# Substitutions in a minibinder against CheW

The target is the chemotaxis protein CheW from Alsobacter.

Target sequence: MSAALRDYSLQDHESTNLSQVVTFTVHERLFGTPVSAVREIRGWQPATALPNAEPHVLGVLNLRGSIIVVYDLRSRLGLGSTERTRSTVTIVVDAGERLVGLLADAVSDILDVEPEDLRDPPVGVMDSDDGLLDKLIVKNDTVISLLNINAIVGA

Starting binder sequence: PPDEESTNRLYRELFELIKYMRENGISFSERIRRIIRLIFRALRRGDPEEAERAINELEAVLNQ

All structures and binding effects described here are computed predictions, not measurements.

## Trial 1: R12Q, I18L and R33K

Under R12Q, I18L and R33K, predicted affinity falls below that of the starting design, which remains the reference (the best design so far, on which each trial builds). In binder helix 1, Q12 removes a positive charge near target R64, and L18 adds packing against target V35 while still touching I110. In helix 2, K33 trades marginal contact with target D109 and I110 for a salt bridge to D112. These changes look favorable, so the contacts do not explain the loss.

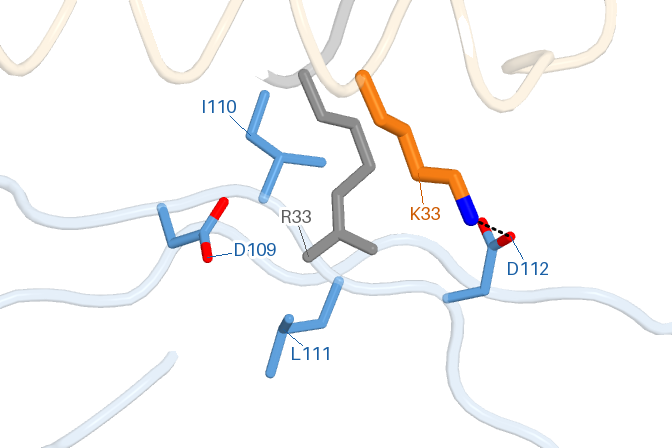
Binder substitution R33K is shown with target D109, I110, L111 and D112, with the old side chain in gray, the new one in orange and target residues in blue. Here and below, any dashes link polar atoms that lie close in one sampled model; the text goes by what most predictions agree on, which may be fewer bonds.

## Trial 2: T7L

T7L in the binder is expected to leave affinity essentially intact. Neither threonine nor leucine at this helix 1 position holds a lasting contact with CheW, so the added hydrophobic surface probably has nothing to bury against. Binder R33 gains packing against target L111, without evident benefit, and the substitution is not kept.

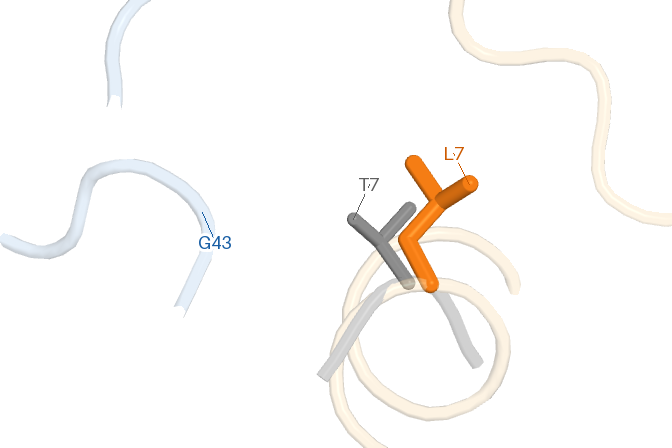
Binder substitution T7L is shown with target G43.

## Trial 3: E4D, F28L and F40D

The predicted change in binding for E4D, F28L and F40D is a large decrease. In the reference, binder E4 forms a salt bridge with target R84, F28 in the loop between the helices rests against target Q20 and I110, and F40 in helix 2 covers the target strand from V107 to I110. The variant cannot be placed reliably on CheW and is discarded. F40D is a plausible cause, since it puts a negative charge beside hydrophobic side chains and target D109, but its effect is not isolated.

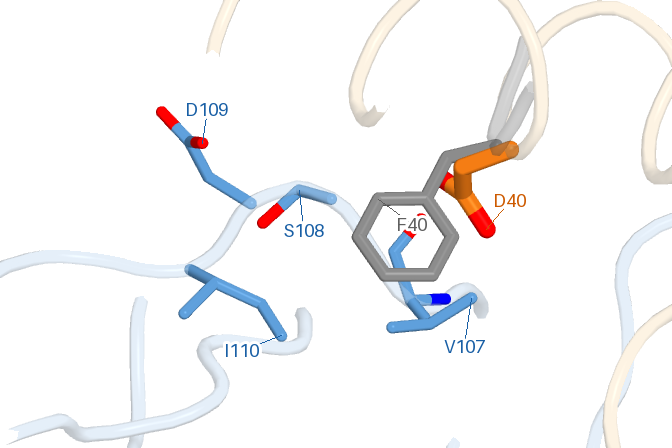
Binder substitution F40D is overlaid on the reference pose with target V107, S108, D109 and I110.

## Trial 4: Y11K

Comparing Y11K with the reference gives the reference a large advantage in predicted binding. Binder Y11 extends from helix 1 onto a hydrophobic patch formed by target I41, V89 and V107. With lysine there, no dependable binding arrangement emerges. A flexible, charged side chain is probably a poor replacement for a broad ring on this surface, and Y11 stays.

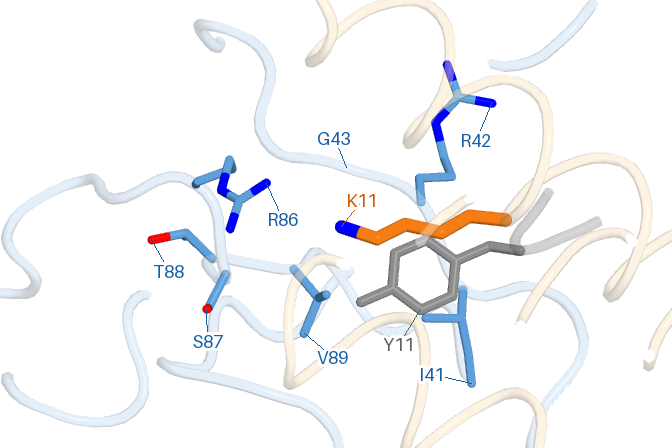
Binder substitution Y11K is shown with target I41, R42, G43 and R86 through V89.

## Trial 5: R22K

Under R22K, predicted affinity hardly moves. Binder R22, in helix 1, hydrogen bonds to target Q20 and lies against V35, whereas lysine only grazes target Q20 and S36. That these contacts can go at so little cost suggests that arginine gains little from them overall. The reference is unchanged.

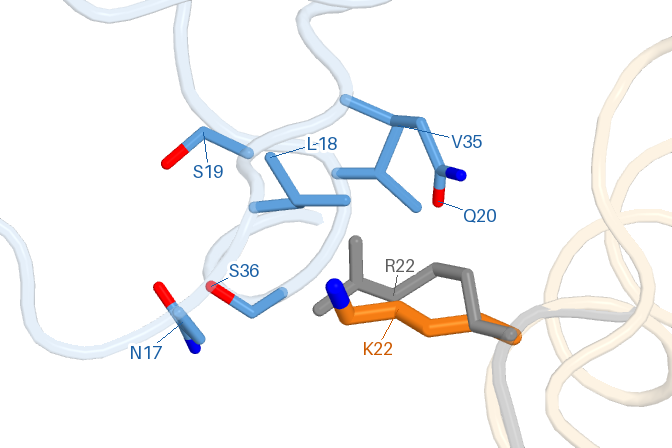
Binder substitution R22K is shown with target N17 through Q20, V35 and S36.

## Trial 6: R37Y, R44K and R45V

R37Y, R44K and R45V in binder helix 2 are expected to leave affinity about the same. Y37 gives up the salt bridge and packing with target D109. K44 still lies against target S87 and A106 but lacks the hydrogen bond to the V107 backbone, and V45 loses a backbone hydrogen bond to target R86. Binder Y11 also parts from target V107. The polar contacts of these arginines thus appear dispensable here, though the substitutions are not adopted.

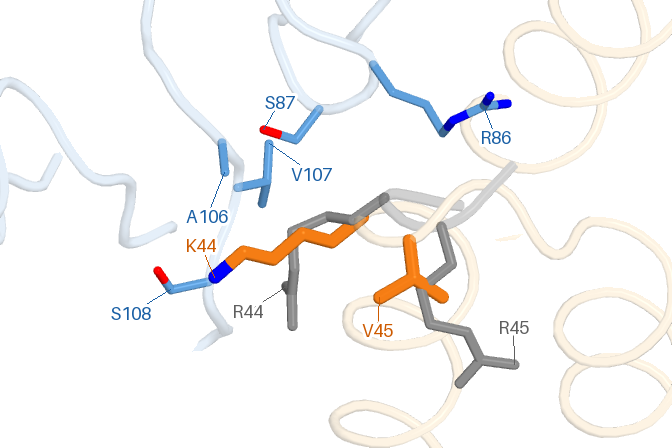
Binder substitutions R44K and R45V are shown with target R86, S87, A106, V107 and S108.

## Trial 7: I36L, F40S and R45W

For I36L, F40S and R45W, the computed effect on binding is a steep decrease. These helix 2 substitutions alter the packing of I36 against target I110, remove the F40 ring from the target strand and add bulk near target R86. The modeled complex is too uncertain to assign new contacts, and the reference stands. As in trial 3, a small polar residue at binder position 40 accompanies a large loss, which suggests, without proving, a need for hydrophobic bulk there.

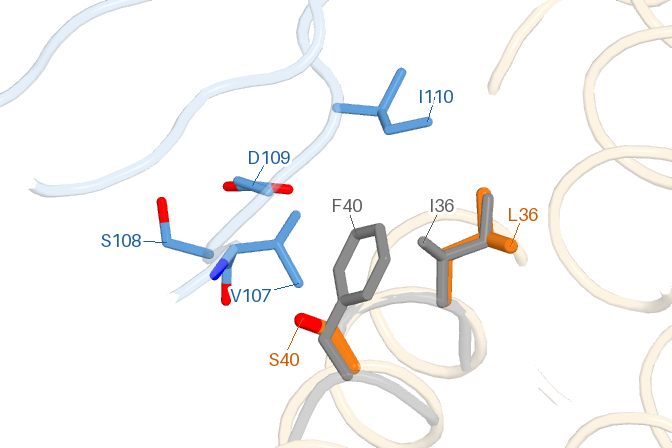
Binder substitutions F40S and I36L are overlaid on the reference pose with target V107 through I110.

## Trial 8: Y11A

Y11A against the reference leaves the reference far ahead in predicted binding. Alanine removes the ring that covers target I41, V89 and V107, and the variant finds no well-defined position on CheW. Because alanine adds no charge, lost packing is the simplest explanation that fits both this result and Y11K. The tyrosine is retained.

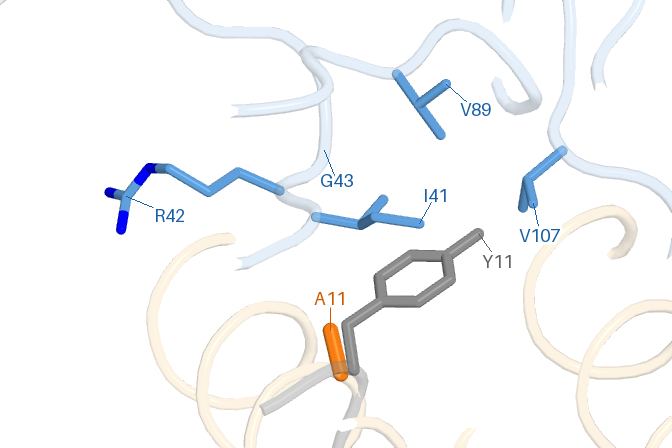
Binder substitution Y11A is overlaid on the reference pose with target I41, R42, G43, V89 and V107.

## Trial 9: N8E

Under N8E, predicted affinity drops sharply. Binder N8, in helix 1, lies against target R42 and hydrogen bonds to the backbone of G43. Glutamate keeps the packing and gains a salt bridge with R42, but the backbone bond disappears. An amide can donate a hydrogen bond while a carboxylate cannot, and the new charge pair apparently fails to compensate. N8 stays.

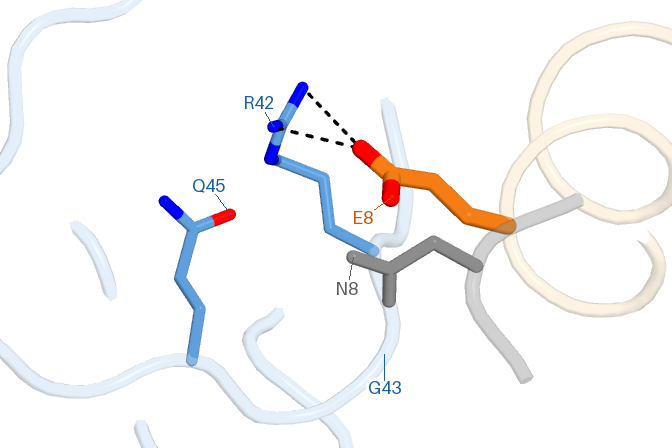
Binder substitution N8E is shown with target R42, G43 and Q45.

## Trial 10: R22N

R22N in the binder is expected to raise affinity greatly, and the variant becomes the reference. Like arginine, asparagine hydrogen bonds to target Q20 and touches V35, but the binder shifts on the target. Binder I18 now reaches target V35, and the loop forms backbone hydrogen bonds from I26 to target Q20 and from F28 to target D112. Binder R44 loses its packing against target A106.

A likely reading is that a compact side chain preserves the local contacts while letting the neighboring loop settle against CheW. This also fits the neutral result for lysine, which is long like arginine.

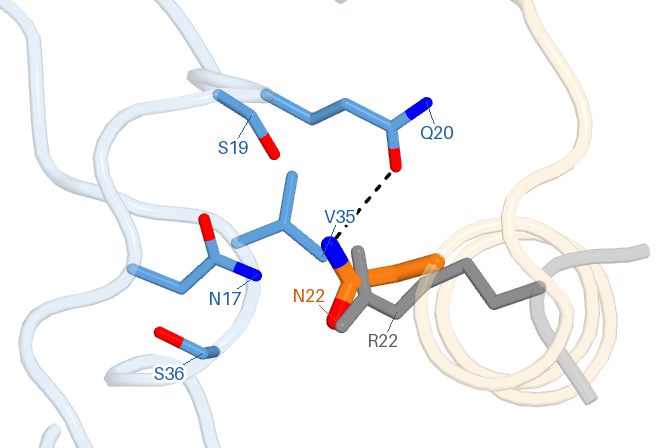
Binder substitution R22N is shown with target N17, S19, Q20, V35 and S36.

## Trial 11: K19E, L43F and R45E

The predicted change in binding for K19E, L43F and R45E is a large decrease. In the reference, binder K19 in helix 1 hydrogen bonds to the backbone of target R39, despite their like charges. Glutamate loses that bond and forms no salt bridge in return. In helix 2, positions 43 and 45 lose their slight contact with target R86.

The binder shifts, separating F15 from target V22, and I18 and N22 from target V35. New contacts from binder R33 and R44 apparently do not offset this loosening of helix 1. No single substitution can be blamed, and none is kept.

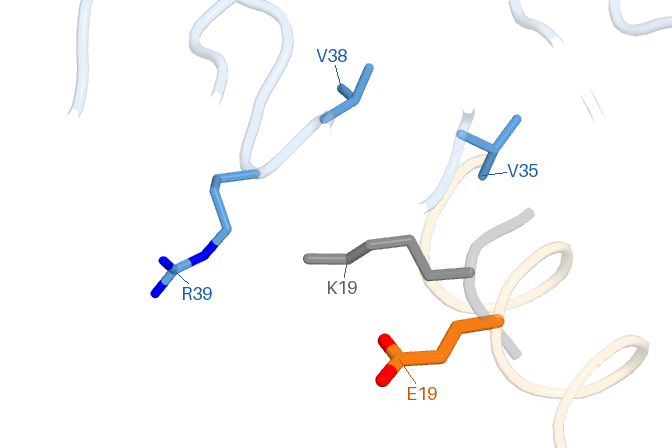
Binder substitution K19E is shown with target V35, V38 and R39.

## Trial 12: N22H, R44T and G46D

N22H, R44T and G46D together tie with the reference in predicted binding. Binder H22 preserves the hydrogen bond to target Q20 and the packing against V35, consistent with a preference for compact polar residues. T44 touches target R86 and S87 but lacks the bond to the V107 backbone, and loop residue D46 makes no stable contact. Binder Y11 and F40 lose packing against target V107 and D109, respectively. The reference stays as it is.

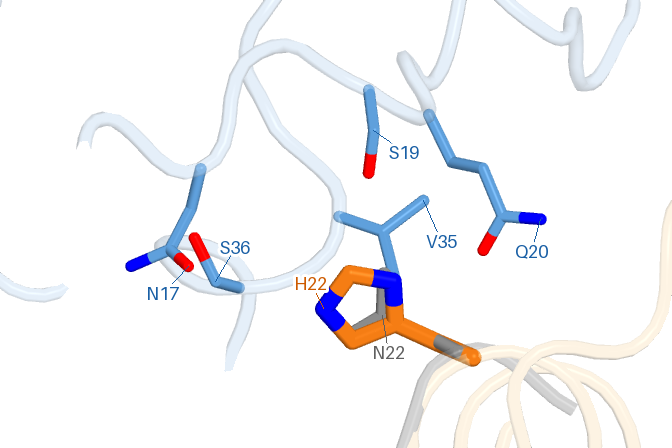
Binder substitution N22H is shown with target N17, S19, Q20, V35 and S36.

## Trial 13: M21Y

Under M21Y, predicted affinity moves downward. Binder M21, in helix 1, only brushes target Q20, and tyrosine has no persistent target contact. Elsewhere, the binder loop loses its backbone hydrogen bonds to target Q20 and D112, and Y11 leaves target V107, although R44 regains target A106. The bulky ring may disturb the seating of the nearby loop, so that the cost arises indirectly. M21 is retained.

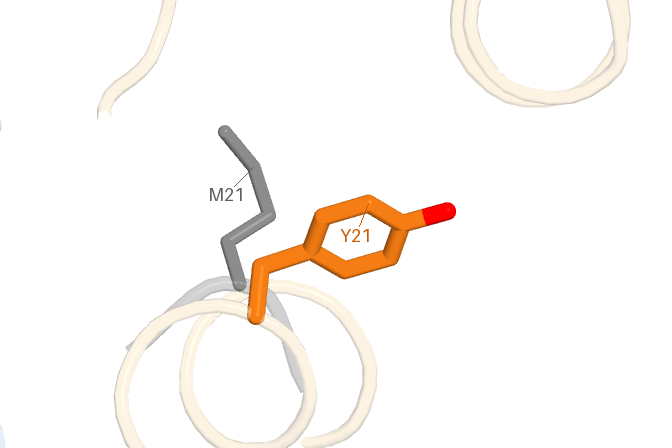
Binder substitution M21Y is shown with no target residue close enough to draw.

## Trial 14: D3E, R12S and F15M

D3E, R12S and F15M in the binder are expected to leave affinity roughly unchanged. Positions 3 and 12 give up only glancing contacts with target R86 and I41. Binder F15, in helix 1, sits against target V22, V38, I41 and I110, of which methionine retains V38 and I41. The binder shifts, and F28 gains target L111. A flexible hydrophobic residue seems adequate at position 15, but the set is not carried forward.

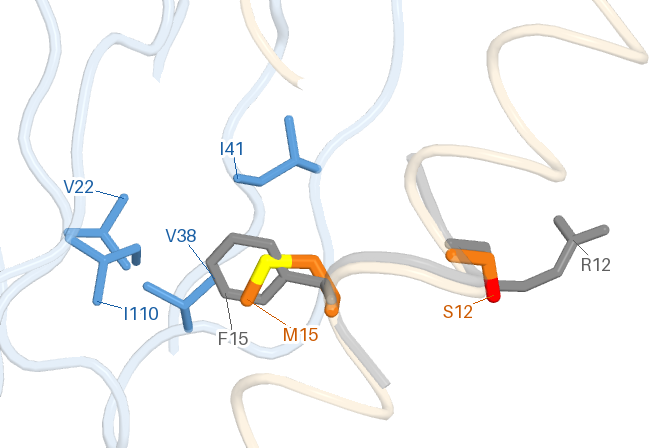
Binder substitutions F15M and R12S are shown with target V22, V38, I41 and I110.

## Trial 15: L14F, F40L and R45E

For L14F, F40L and R45E, the computed effect on binding is an increase, and all three enter the reference. Binder L14 in helix 1 has no lasting target contact, whereas F14 reaches target I110. L40 keeps target V107 and D109 while releasing S108 and I110, and position 45 still only skims target R86. Binder F28 gains target L111, and R44 gains packing against target A106 and a hydrogen bond to the S108 backbone. Binder Y11 loses target V107, and R33 loses its bonds to target D109 and I110.

One interpretation is that aromatic coverage of target I110 passes from helix 2 to helix 1 while leucine keeps position 40 hydrophobic. The individual contributions remain unresolved.

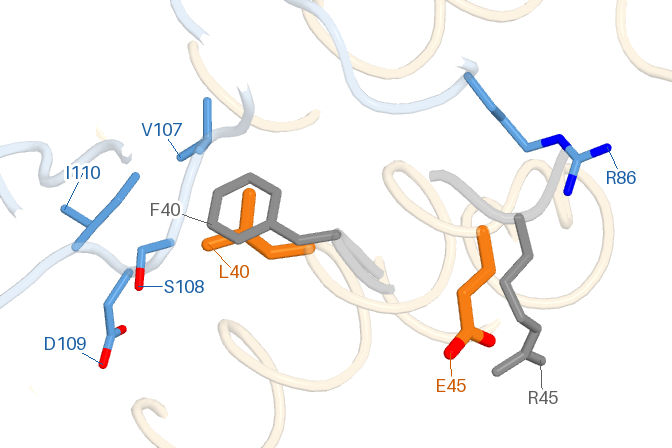
Binder substitutions F40L and R45E are shown with target R86 and V107 through I110.

## Trial 16: D3E, F15M and F28I

Set against the reference, D3E, F15M and F28I produce a tie in predicted binding. Binder position 3 stays clear of CheW, and M15 again retains target V38 and I41. I28 loses target Q20 but keeps the packing along I110, L111 and D112, as well as the backbone hydrogen bond to D112. Binder I36 gains target I110, while R44 loses its bond to target S108. Hydrophobic character seems to matter more than aromaticity at positions 15 and 28. The reference is unchanged.

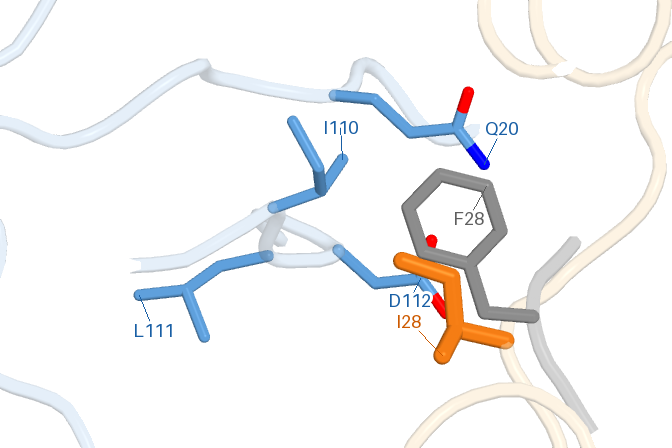
Binder substitution F28I is shown with target Q20, I110, L111 and D112.

## Trial 17: Y11N, F15I and E23F

Under Y11N, F15I and E23F, all in helix 1, predicted affinity falls steeply. Binder N11 touches target I41 and hydrogen bonds to its backbone but no longer reaches V89. I15 lies against target E40 and I41, leaving V22, V38 and I110. In the shifted complex, binder F23 meets target Y8 and Q11, E16 meets target M1, and R12 pairs with target E40, while R44 loses target A106 and S108.

The new contacts apparently cannot replace the central hydrophobic packing. This agrees with the other substitutions of binder Y11, although Y11N is not isolated here. The variant is discarded.

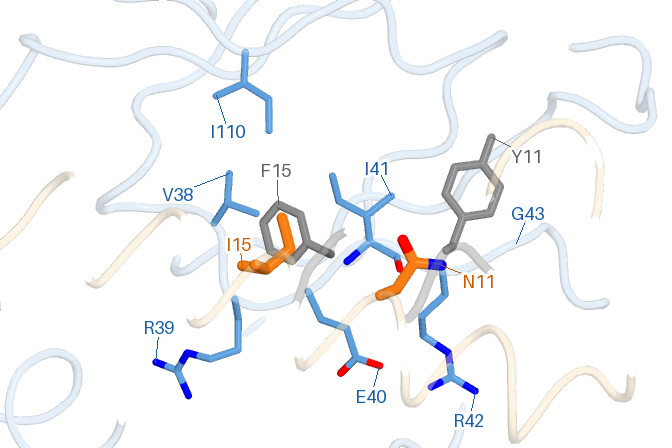
Binder substitutions F15I and Y11N are shown with target V38 through G43 and I110.

## Trial 18: K19H, S27K and F28I

K19H, S27K and F28I in the binder are expected to leave affinity about level. Positions 19 and 27 turn marginal contacts into firmer ones: H19 hydrogen bonds to the backbone of target V38, and K27 rests against target L18. I28 again holds target I110 through D112 without Q20, and I36 gains target I110. However, binder F14 loses target I110 and R44 loses its bond to target S108. The gains and losses may cancel, and the reference stands.

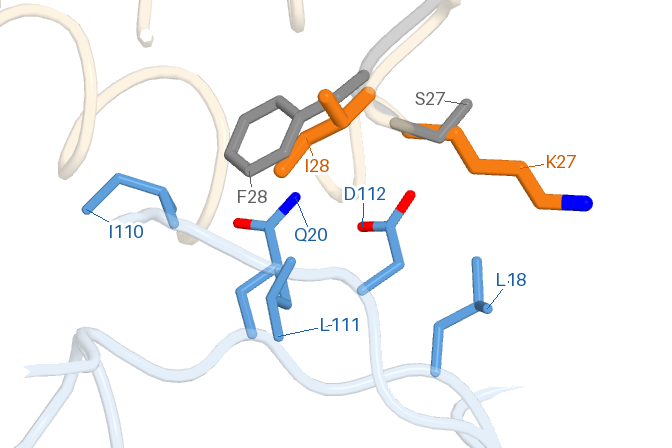
Binder substitutions F28I and S27K are shown with target L18, Q20, I110, L111 and D112.

## The resulting design

The best design is the variant from trial 15, which carries L14F, R22N, F40L and R45E. It is predicted to bind far better than the starting design, and its interface is modeled with confidence.

Final binder sequence: PPDEESTNRLYREFFELIKYMNENGISFSERIRRIIRLILRALREGDPEEAERAINELEAVLNQ

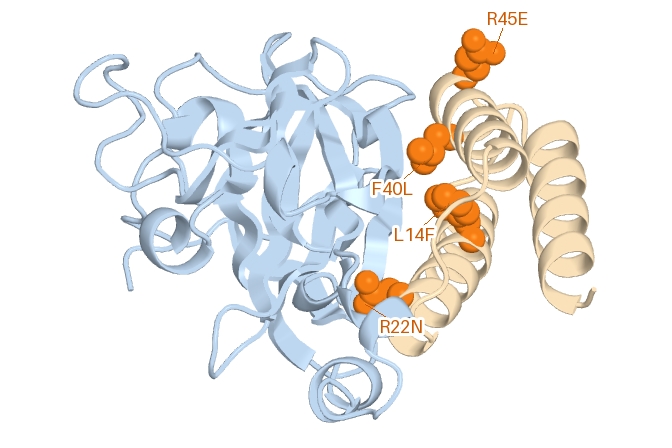
The whole final complex is shown with CheW in pale blue, the binder in pale orange and the side chains that differ from the start as orange spheres.

## What the predictions favor against CheW

The predictions favor hydrophobic coverage of target V22, V35, V38, I41, V89, V107 and I110. Binder helix 1 supplies much of it through Y11, F14, F15 and I18, supported by F28 in the loop and L40 in helix 2. Position 11 favors tyrosine over every alternative tried. Other sites appear more flexible, judging from combined substitutions: position 15 accepts methionine, position 28 isoleucine, and position 40 either phenylalanine or leucine.

Around this core, the models favor compact, neutral hydrogen-bonding residues. Binder N8 engages the backbone of target G43. Asparagine at position 22, for which histidine seems an acceptable alternative, engages target Q20 and appears to let the loop backbone bond to target Q20 and D112. Binder R37 and R44 add polar contacts but seem replaceable, and positions 3 and 7 show little influence.

The predictions argue against small or charged residues at binder position 11, small polar ones at 40, glutamate at 8 and a bulky ring at 21. They also discourage trading packing or backbone hydrogen bonds for charge pairs, since several variants gain a salt bridge and still lose predicted affinity.